Interviewer: What is the target?

Designer: A maltose O-acetyltransferase from Agaricomycotina fungi, possibly just one domain of it.

Interviewer: Its sequence is: MAPPPFPPGPGQSADQFNNMVAGRAYNGDAYLQALLHRTAALLAEANATISTPDRQKAFAKFIDFRKGDRKGSYIMSPFMCEYGFNISIGDDCFIGPNNTWLDVAPIHIGHRTMIAANTQIYTPSHPILPEERNGLRGPEWAKPITIGDDCWIGGGVIICPGVTIGNGVTVGAGSVVTKDVEDRVVVAGNPARVIKKLPPVGESIDGNYKPVGGDYPKPHLNGVKAEGENGEARSEPTSPLVRPVQL

The starting nanobody is: QVQLQESGGGLVQAGGSLRLSCAASGRTFSIYAVGWFRQAPGKEREFVAAITGSGGSTKYVDSVKGRFTISRDNSKNTVYLEMNSLKPEDTAVYYCGAVEAFGSALAEEDLYDYWGQGTQVTVSS

Here is the predicted structure of the unmutated complex.
């Protein structure tokens, strides 16, 4: 359970915050608004920052880049989230522009994962029954979302509350992911379904297009270098303008 | 705006203890993360420890883990660095910095917006 970034001010209570981070039903209050407002100010600063290195420093004020140095992972502007303190991003990741992550509950991103533009990650829920939802007076709760290592999340994807996406997953653009996704598959559609399973490392597969010519670096062995090593340094980020493509 | 003032430095024998204070003037200090940094003669300023505004999260450089403790008392707008088992290598000017932040980059000097003037710590053998 993440500690709050700052304590409640005069006349404020942590009770609803404690409900929220425990995954219980909660209601908005003045303390939660203060947390949201602080993050909104930090987002405005980060989104207004043009220089890529300086922008990543600005995001690091409120987002957890797990090694604490933000080297090798990039968030493109604009980016929107609610709290920031519930977001944890691994190394060597790329987050495209116009991403909206509603981090009422934890959002965890593994290493070497690419998330394309316009992807929405939704942890919160409200009652389906309108009388329980009761406009602004009803409850909210949230379930965490995890995306593993080596994923390619297409543009315009929606990930629903409580979903775990495994390692080496490709999610086709425009998909709505409503259920957990196992390792090493391609999913697509609304709701997203498995459309292809990946073969063992080292084997080829239909639909893995390679352009003719150019610089095609040697493949990784599915994160093998991550086990047993500590901090394979990525000392100099290249500012990749990698544009994840539609599947 | 926040203004920071360090105190508690001085001369101490190896193995001894000191408690540094970083007192803030101005408005509410509890929204600021605070970091302690130190600079020995002829060396670059280095990170020592940091604490979030709530006090719920702390970070230390490896060379001080187990010996130094960062804490805060928001009712007094003060952050403390309790330094135990001091070594000659700890000799430096100690600076506190503040920033409205709670993310992962609190060890990075250039993140901090406000700084105190520093307090000298000298550890004799």
């Amino acid at each position: 359970m993440a500690p709050p970034p700052f304590p409640p001010g005069p006349g404020q209570s942590a009770d609803q915050f404690n409900n929220m981070v425990a995954g219980r039903a909660y209601n908005g209050d003045a303390y939660l608004q203060a947390l949201l407002h602080r993050t909104a100010a930090l987002l405005a600063e980060a989104n207004a920052t043009i220089s890529t290195p300086d922008r990543q420093k600005a995001f690091a004020k409120f987002i957890d880049f797990r090694k604490g140095d933000r080297k090798g992972s990039y968030i493109m502007s604009p980016f929107m989230c609610e709290y920031g303190f519930n977001i944890s991003i691994g190394d060597d990741c790329f987050i495209g522009p116009n991403n909206t992550w509603l981090d009422v509950a934890p959002i965890h991103i593994g290493h070497r994962t690419m998330i394309a533009a316009n992807t929405q990650i939704y942890t919160p829920s409200h009652p389906i029954l309108p009388e329980e939802r009761n406009g602004l007076r009803g409850p909210e709760w949230a379930k965490p979302i995890t995306i593993g290592d080596d994923c390619w999340i297409g543009g315009g994807v929606i990930i629903c509350p409580g979903v775990t996406i495994g390692n080496g997953v490709t999610v086709g653009a425009g998909s709505v992911v409503t259920k957990d996704v196992e390792d090493r598959v391609v999913v697509a559609g609304n709701p997203a379904r498995v459309i292809k399973k990946l073969p063992p490392v080292g084997e080829s597969i239909d639909g893995n297009y390679k352009p003719v010519g150019g610089d095609y670096p040697k493949p990784h062995l599915n994160g093998v270098k991550a086990e047993g090593e500590n901090g394979e340094a990525r000392s100099e980020p290249t500012s990749p303008l990698v544009r994840p493509v539609q599947l | 705006q926040v203004q920071l003032q360090e105190s508690g430095g001085g001369l101490v024998q190896a193995g001894g203890s000191l408690r540094l204070s970083c007192a803030a003037s101005g408005r509410t200090f509890s929204i600021y993360a605070v970091g302690w940094f130190r600079q020995a003669p002829g060396k670059e300023r280095e990170f020592v420890a940091a604490i979030t505004g709530s006090g719920g999260s702390t970070k230390y450089v490896d060379s001080v883990k187990g010996r130094f403790t960062i804490s805060r008392d928001n009712s007094k707008n003060t952050v403390y660095l309790e330094m135990n088992s001091l070594k000659p290598e700890d000799t430096a000017v100690y600076y506190c910095g503040a920033v409205e932040a709670f993310g992962s980059a609190l060890a990075e000097e250039d993140l901090y917006d406000y700084w105190g003037q520093g307090t000298q710590v000298t550890v004799s053998s």

Where is the site?

Designer: Numbering each chain sequentially, it spans the target's proline-rich Pro3 to Pro7, helical residues including Arg38, Leu42, Lys57 and Ala60 to Phe62, and loop residues Ile63 to Phe65 and Phe85. All structures and binding outcomes here come from computation, not measurement.

Interviewer: The first candidate combines p.Ser30Lys and p.Gly56Ser. In CDR1, Ser30 rests against target Pro7; in CDR2, Gly56 grazes target Pro3. True or false: these boost affinity.

Designer: False; predicted affinity falls sharply, and no reliable pose emerges. Larger side chains may crowd the prolines, but neither mutation can be blamed individually.

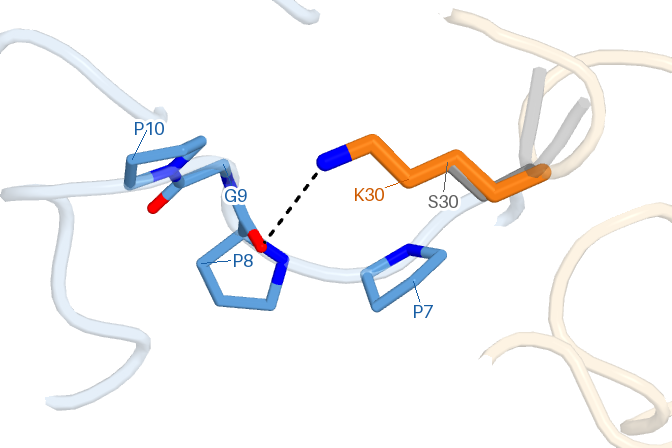
The p.Ser30Lys site near target Pro7 and Pro8, with the old side chain gray, the new orange and target residues blue. Dashes in these pictures mark polar contacts in a single prediction; the text counts only contacts that most of the models share.

Interviewer: CDR3's Ser104 hydrogen-bonds to the backbone of target Ala60, Ile63 and Phe65, and touches Asp64 and Phe65. How would you characterise p.Ser104Lys?

Designer: Predicted binding is severely impaired. Lysine gains a salt bridge to target Asp64 but loses those hydrogen bonds. One charge pair apparently cannot replace a small residue's close fit.

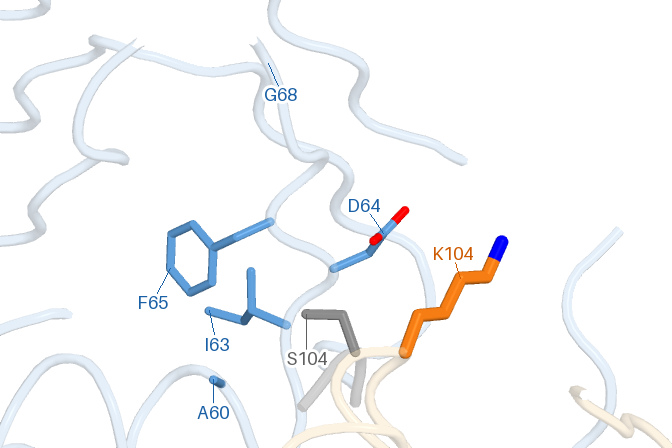
The p.Ser104Lys site with target Ala60, Ile63, Asp64 and Phe65.

Interviewer: CDR2's Ser54 hydrogen-bonds to the backbone of target Pro4 and Pro5, and lies against Pro4 and Phe6. Would p.Ser54Thr mature affinity?

Designer: No, it greatly erodes predicted affinity, leaving the placement uncertain. Threonine keeps the hydroxyl, but its extra methyl may not fit.

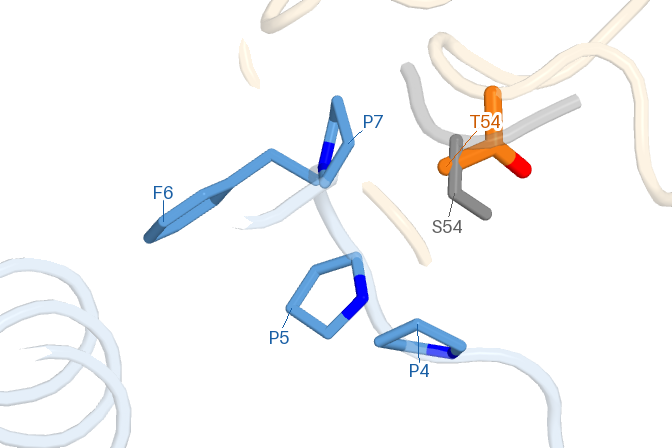
The p.Ser54Thr site beside target Pro4 to Pro7.

Interviewer: CDR3's Ala105 leans on target Ala60. True or false: p.Ala105Gly raises affinity.

Designer: True, predicted affinity rises, making this the best design so far. Gly105 forms a backbone hydrogen bond with target Ala60, probably because losing the methyl lets the chains approach.

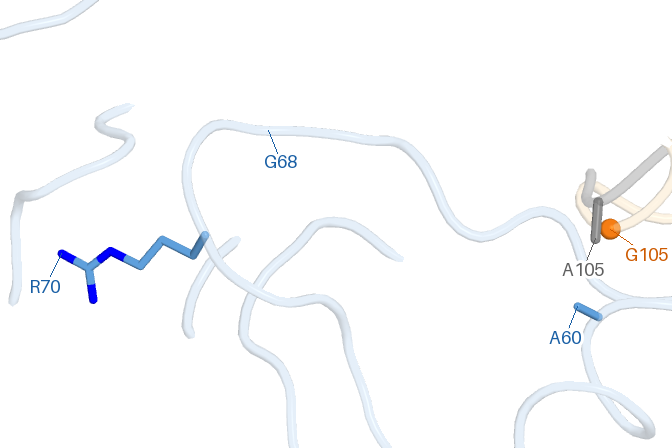
The p.Ala105Gly site with target Ala60, Gly68 and Arg70.

Interviewer: Nearby, binder Gly103 shares a backbone hydrogen bond with target Lys61. What does p.Gly103Ala do?

Designer: It badly impairs predicted binding, with no dependable pose. The loop may need glycine's tiny size or its unusual backbone angles.

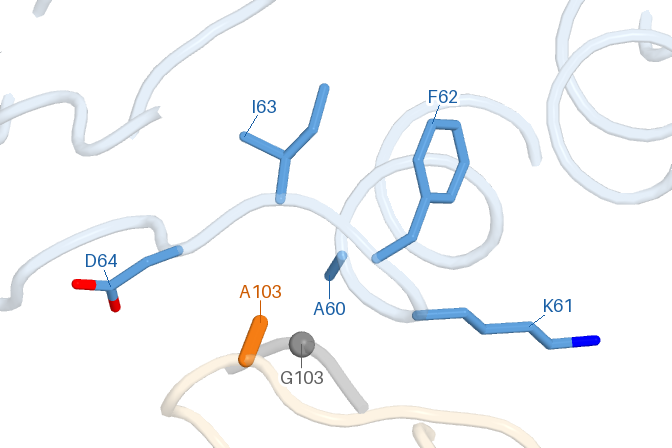
The p.Gly103Ala site beside target Ala60 to Asp64.

Interviewer: Is p.Ala101Ile with p.Gly103Val affinity-maturing? Both CDR3 residues meet target Lys61, Ala101 by packing and Gly103 by that bond.

Designer: No, predicted affinity drops steeply and the complex is unresolved. Since alanine at 103 already costs so much, valine could explain this alone; isoleucine's effect is unknown.

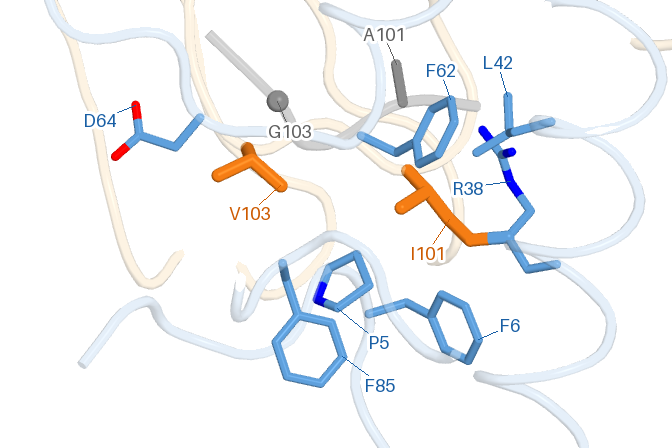
The p.Gly103Val and p.Ala101Ile sites with target Arg38, Leu42, Phe62 and Asp64.

Interviewer: Binder Ser57, in CDR2, brushes target Pro3, while CDR3's Leu111 contacts target Lys57 and Lys61. True or false: p.Ser57Leu plus p.Leu111Ile increases affinity.

Designer: True in the prediction, so both join Gly105 in the best design so far. Leu57 still only brushes Pro3, and Ile111 keeps just the Lys61 contact. The contacts don't explain the gain or show which mutation supplies it.

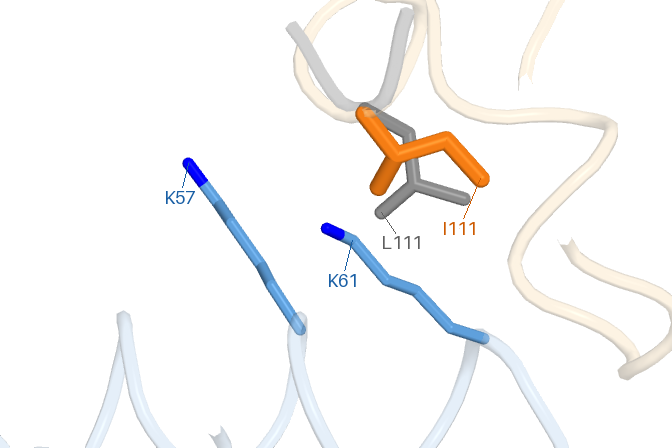
The p.Leu111Ile site with target Lys57 and Lys61.

Interviewer: With binder Ile111 now against target Lys61, how does p.Ile111Asn fare?

Designer: Predicted binding is much weaker, without a trustworthy pose. Lysine has a hydrocarbon stem, which leucine or isoleucine probably covers better than polar asparagine.

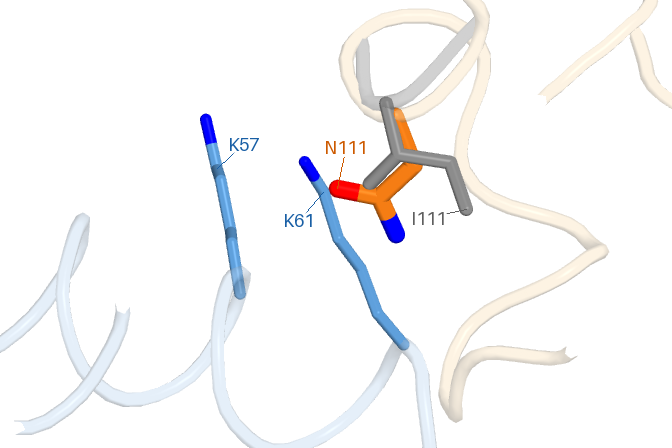
The p.Ile111Asn variant laid onto the earlier pose, near target Lys57 and Lys61.

Interviewer: CDR3's Phe102 nestles among target Pro5, Leu42, Phe62 and Phe85, and its backbone bonds to Lys61, Ile111's partner. Would p.Phe102Asn with p.Ile111Lys mature affinity?

Designer: No, expected affinity plunges, and no clear pose remains. Either could be responsible: asparagine removes a ring from a hydrophobic cluster, and lysine puts positive charge beside target Lys61.

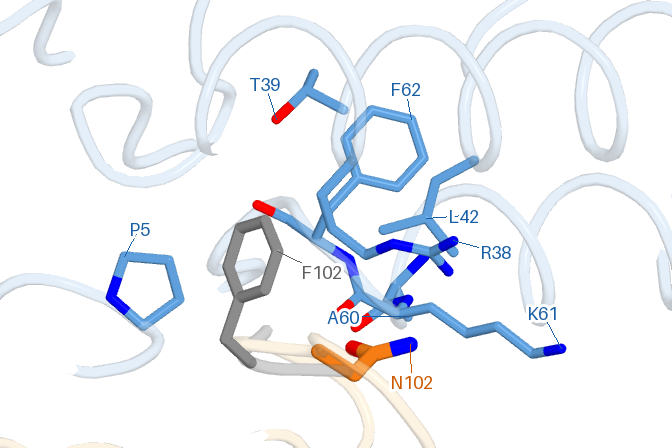
The p.Phe102Asn site laid onto the earlier pose, among target Pro5, Leu42 and Phe62.

Interviewer: CDR1's Ile31 now only skims target Phe6, and CDR3's Leu106 has no consistent target contact. True or false: p.Ile31Val with p.Leu106Ile boosts affinity.

Designer: True, modelled affinity goes up, and both enter the best design so far. Val31 settles against Phe6, Ile106 still lacks a stable partner, and binder Asp110 gains packing against target Lys57. The loops may seat better, though the credit cannot be divided.

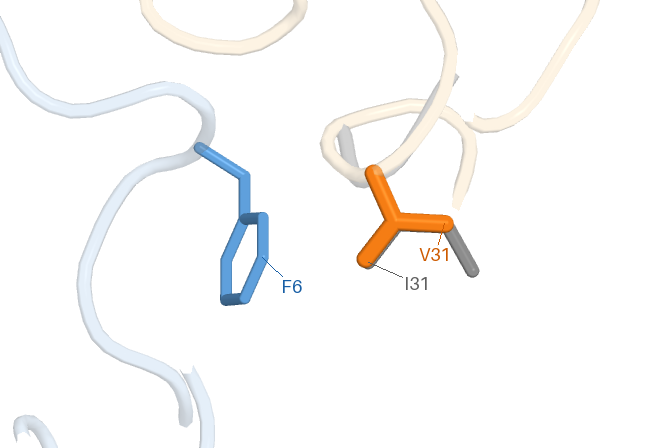
The p.Ile31Val site beside target Phe6.

Interviewer: Binder Ser54 still holds target Pro4 to Phe6, and Gly105 bonds to target Ala60. How would you characterise p.Ser54Phe with p.Gly105Val?

Designer: Predicted binding is heavily impaired, and the docking is unreliable. Both add bulk where backbones meet, so either might force the chains apart.

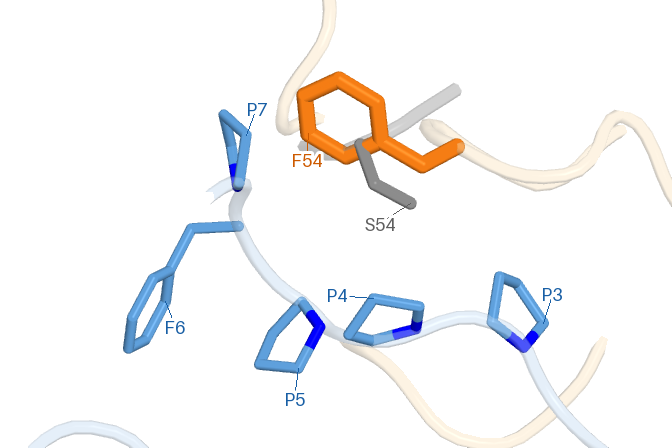
The p.Ser54Phe site beside target Pro3 to Pro7.

Interviewer: Is p.Gly105Ser alone, at that backbone bond with target Ala60, affinity-maturing?

Designer: No, predicted affinity falls a long way. Yet serine keeps the bond and adds another, plus packing, with Ala60, so the contacts don't explain the loss. Since glycine also beats alanine, any side chain here may strain the loop.

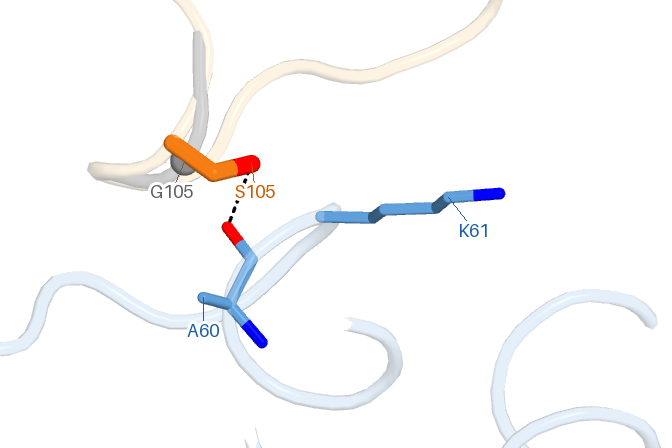
The p.Gly105Ser site with target Ala60 and Lys61.

Interviewer: Binder Gly103 retains its backbone bond to target Lys61. True or false: p.Gly103Asn improves affinity.

Designer: False; computed affinity is far lower, with no convincing pose. Asparagine often tolerates glycine-like backbone angles, so this result, alongside alanine and valine, suggests a lack of room.

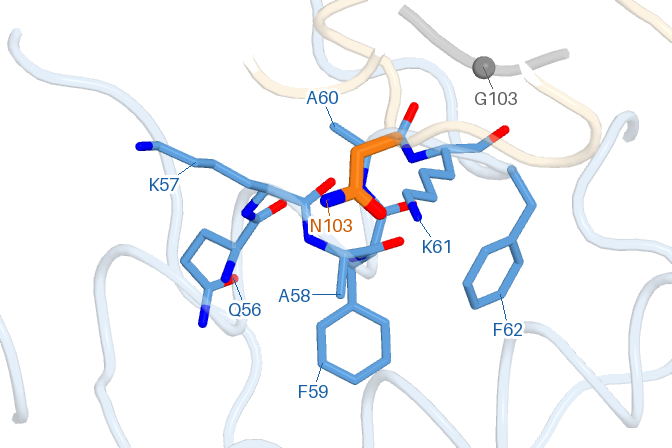
The p.Gly103Asn variant laid onto the earlier pose, beside target Ala60 to Phe62.

Interviewer: Binder Leu57 lightly touches target Pro3, and CDR3's Glu100 forms a salt bridge with target Arg38. What comes of p.Leu57Arg with p.Glu100Phe?

Designer: Predicted binding is much worse, and the arrangement is uncertain. Phenylalanine cannot form that salt bridge, a plausible cause, though the new arginine may contribute.

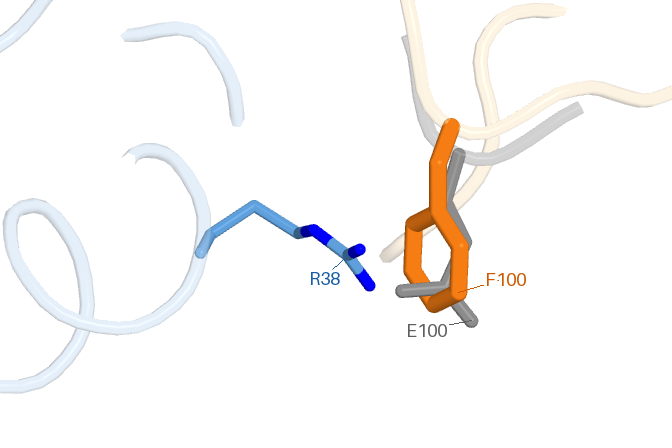
The p.Glu100Phe site laid onto the earlier pose, facing target Arg38.

Interviewer: Which design is best overall?

Designer: The one carrying p.Ile31Val, p.Ser57Leu, p.Ala105Gly, p.Leu106Ile and p.Leu111Ile. It is predicted to bind far better than the start, with a confidently modelled interface.

Its sequence is: QVQLQESGGGLVQAGGSLRLSCAASGRTFSVYAVGWFRQAPGKEREFVAAITGSGGLTKYVDSVKGRFTISRDNSKNTVYLEMNSLKPEDTAVYYCGAVEAFGSGIAEEDIYDYWGQGTQVTVSS

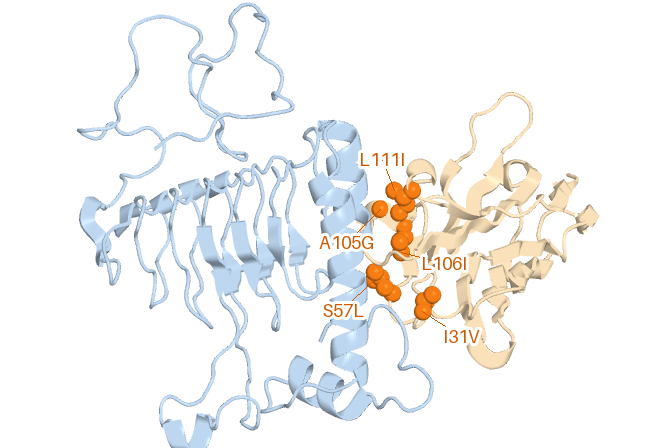
The whole final complex, with the target pale blue, the binder pale orange and side chains differing from the start as orange spheres.

Interviewer: What does this target want from a binder?

Designer: The predictions favor a CDR3 lying backbone to backbone with target Ala60 to Phe65, using glycine at 103 and 105 and serine at 104. Binder Ser54 similarly holds the proline-rich stretch, with Val31 against target Phe6.

They also favor an aliphatic residue at binder 111, against target Lys61. The best designs keep Phe102 in the hydrophobic cluster, and acidic Glu100 and Asp110 opposite target Arg38 and Lys57, though none of those three is tested alone.

Avoid a polar residue at binder 111, and avoid added bulk at 54 and 103 to 105, even when it offers a new salt bridge or hydrogen bond.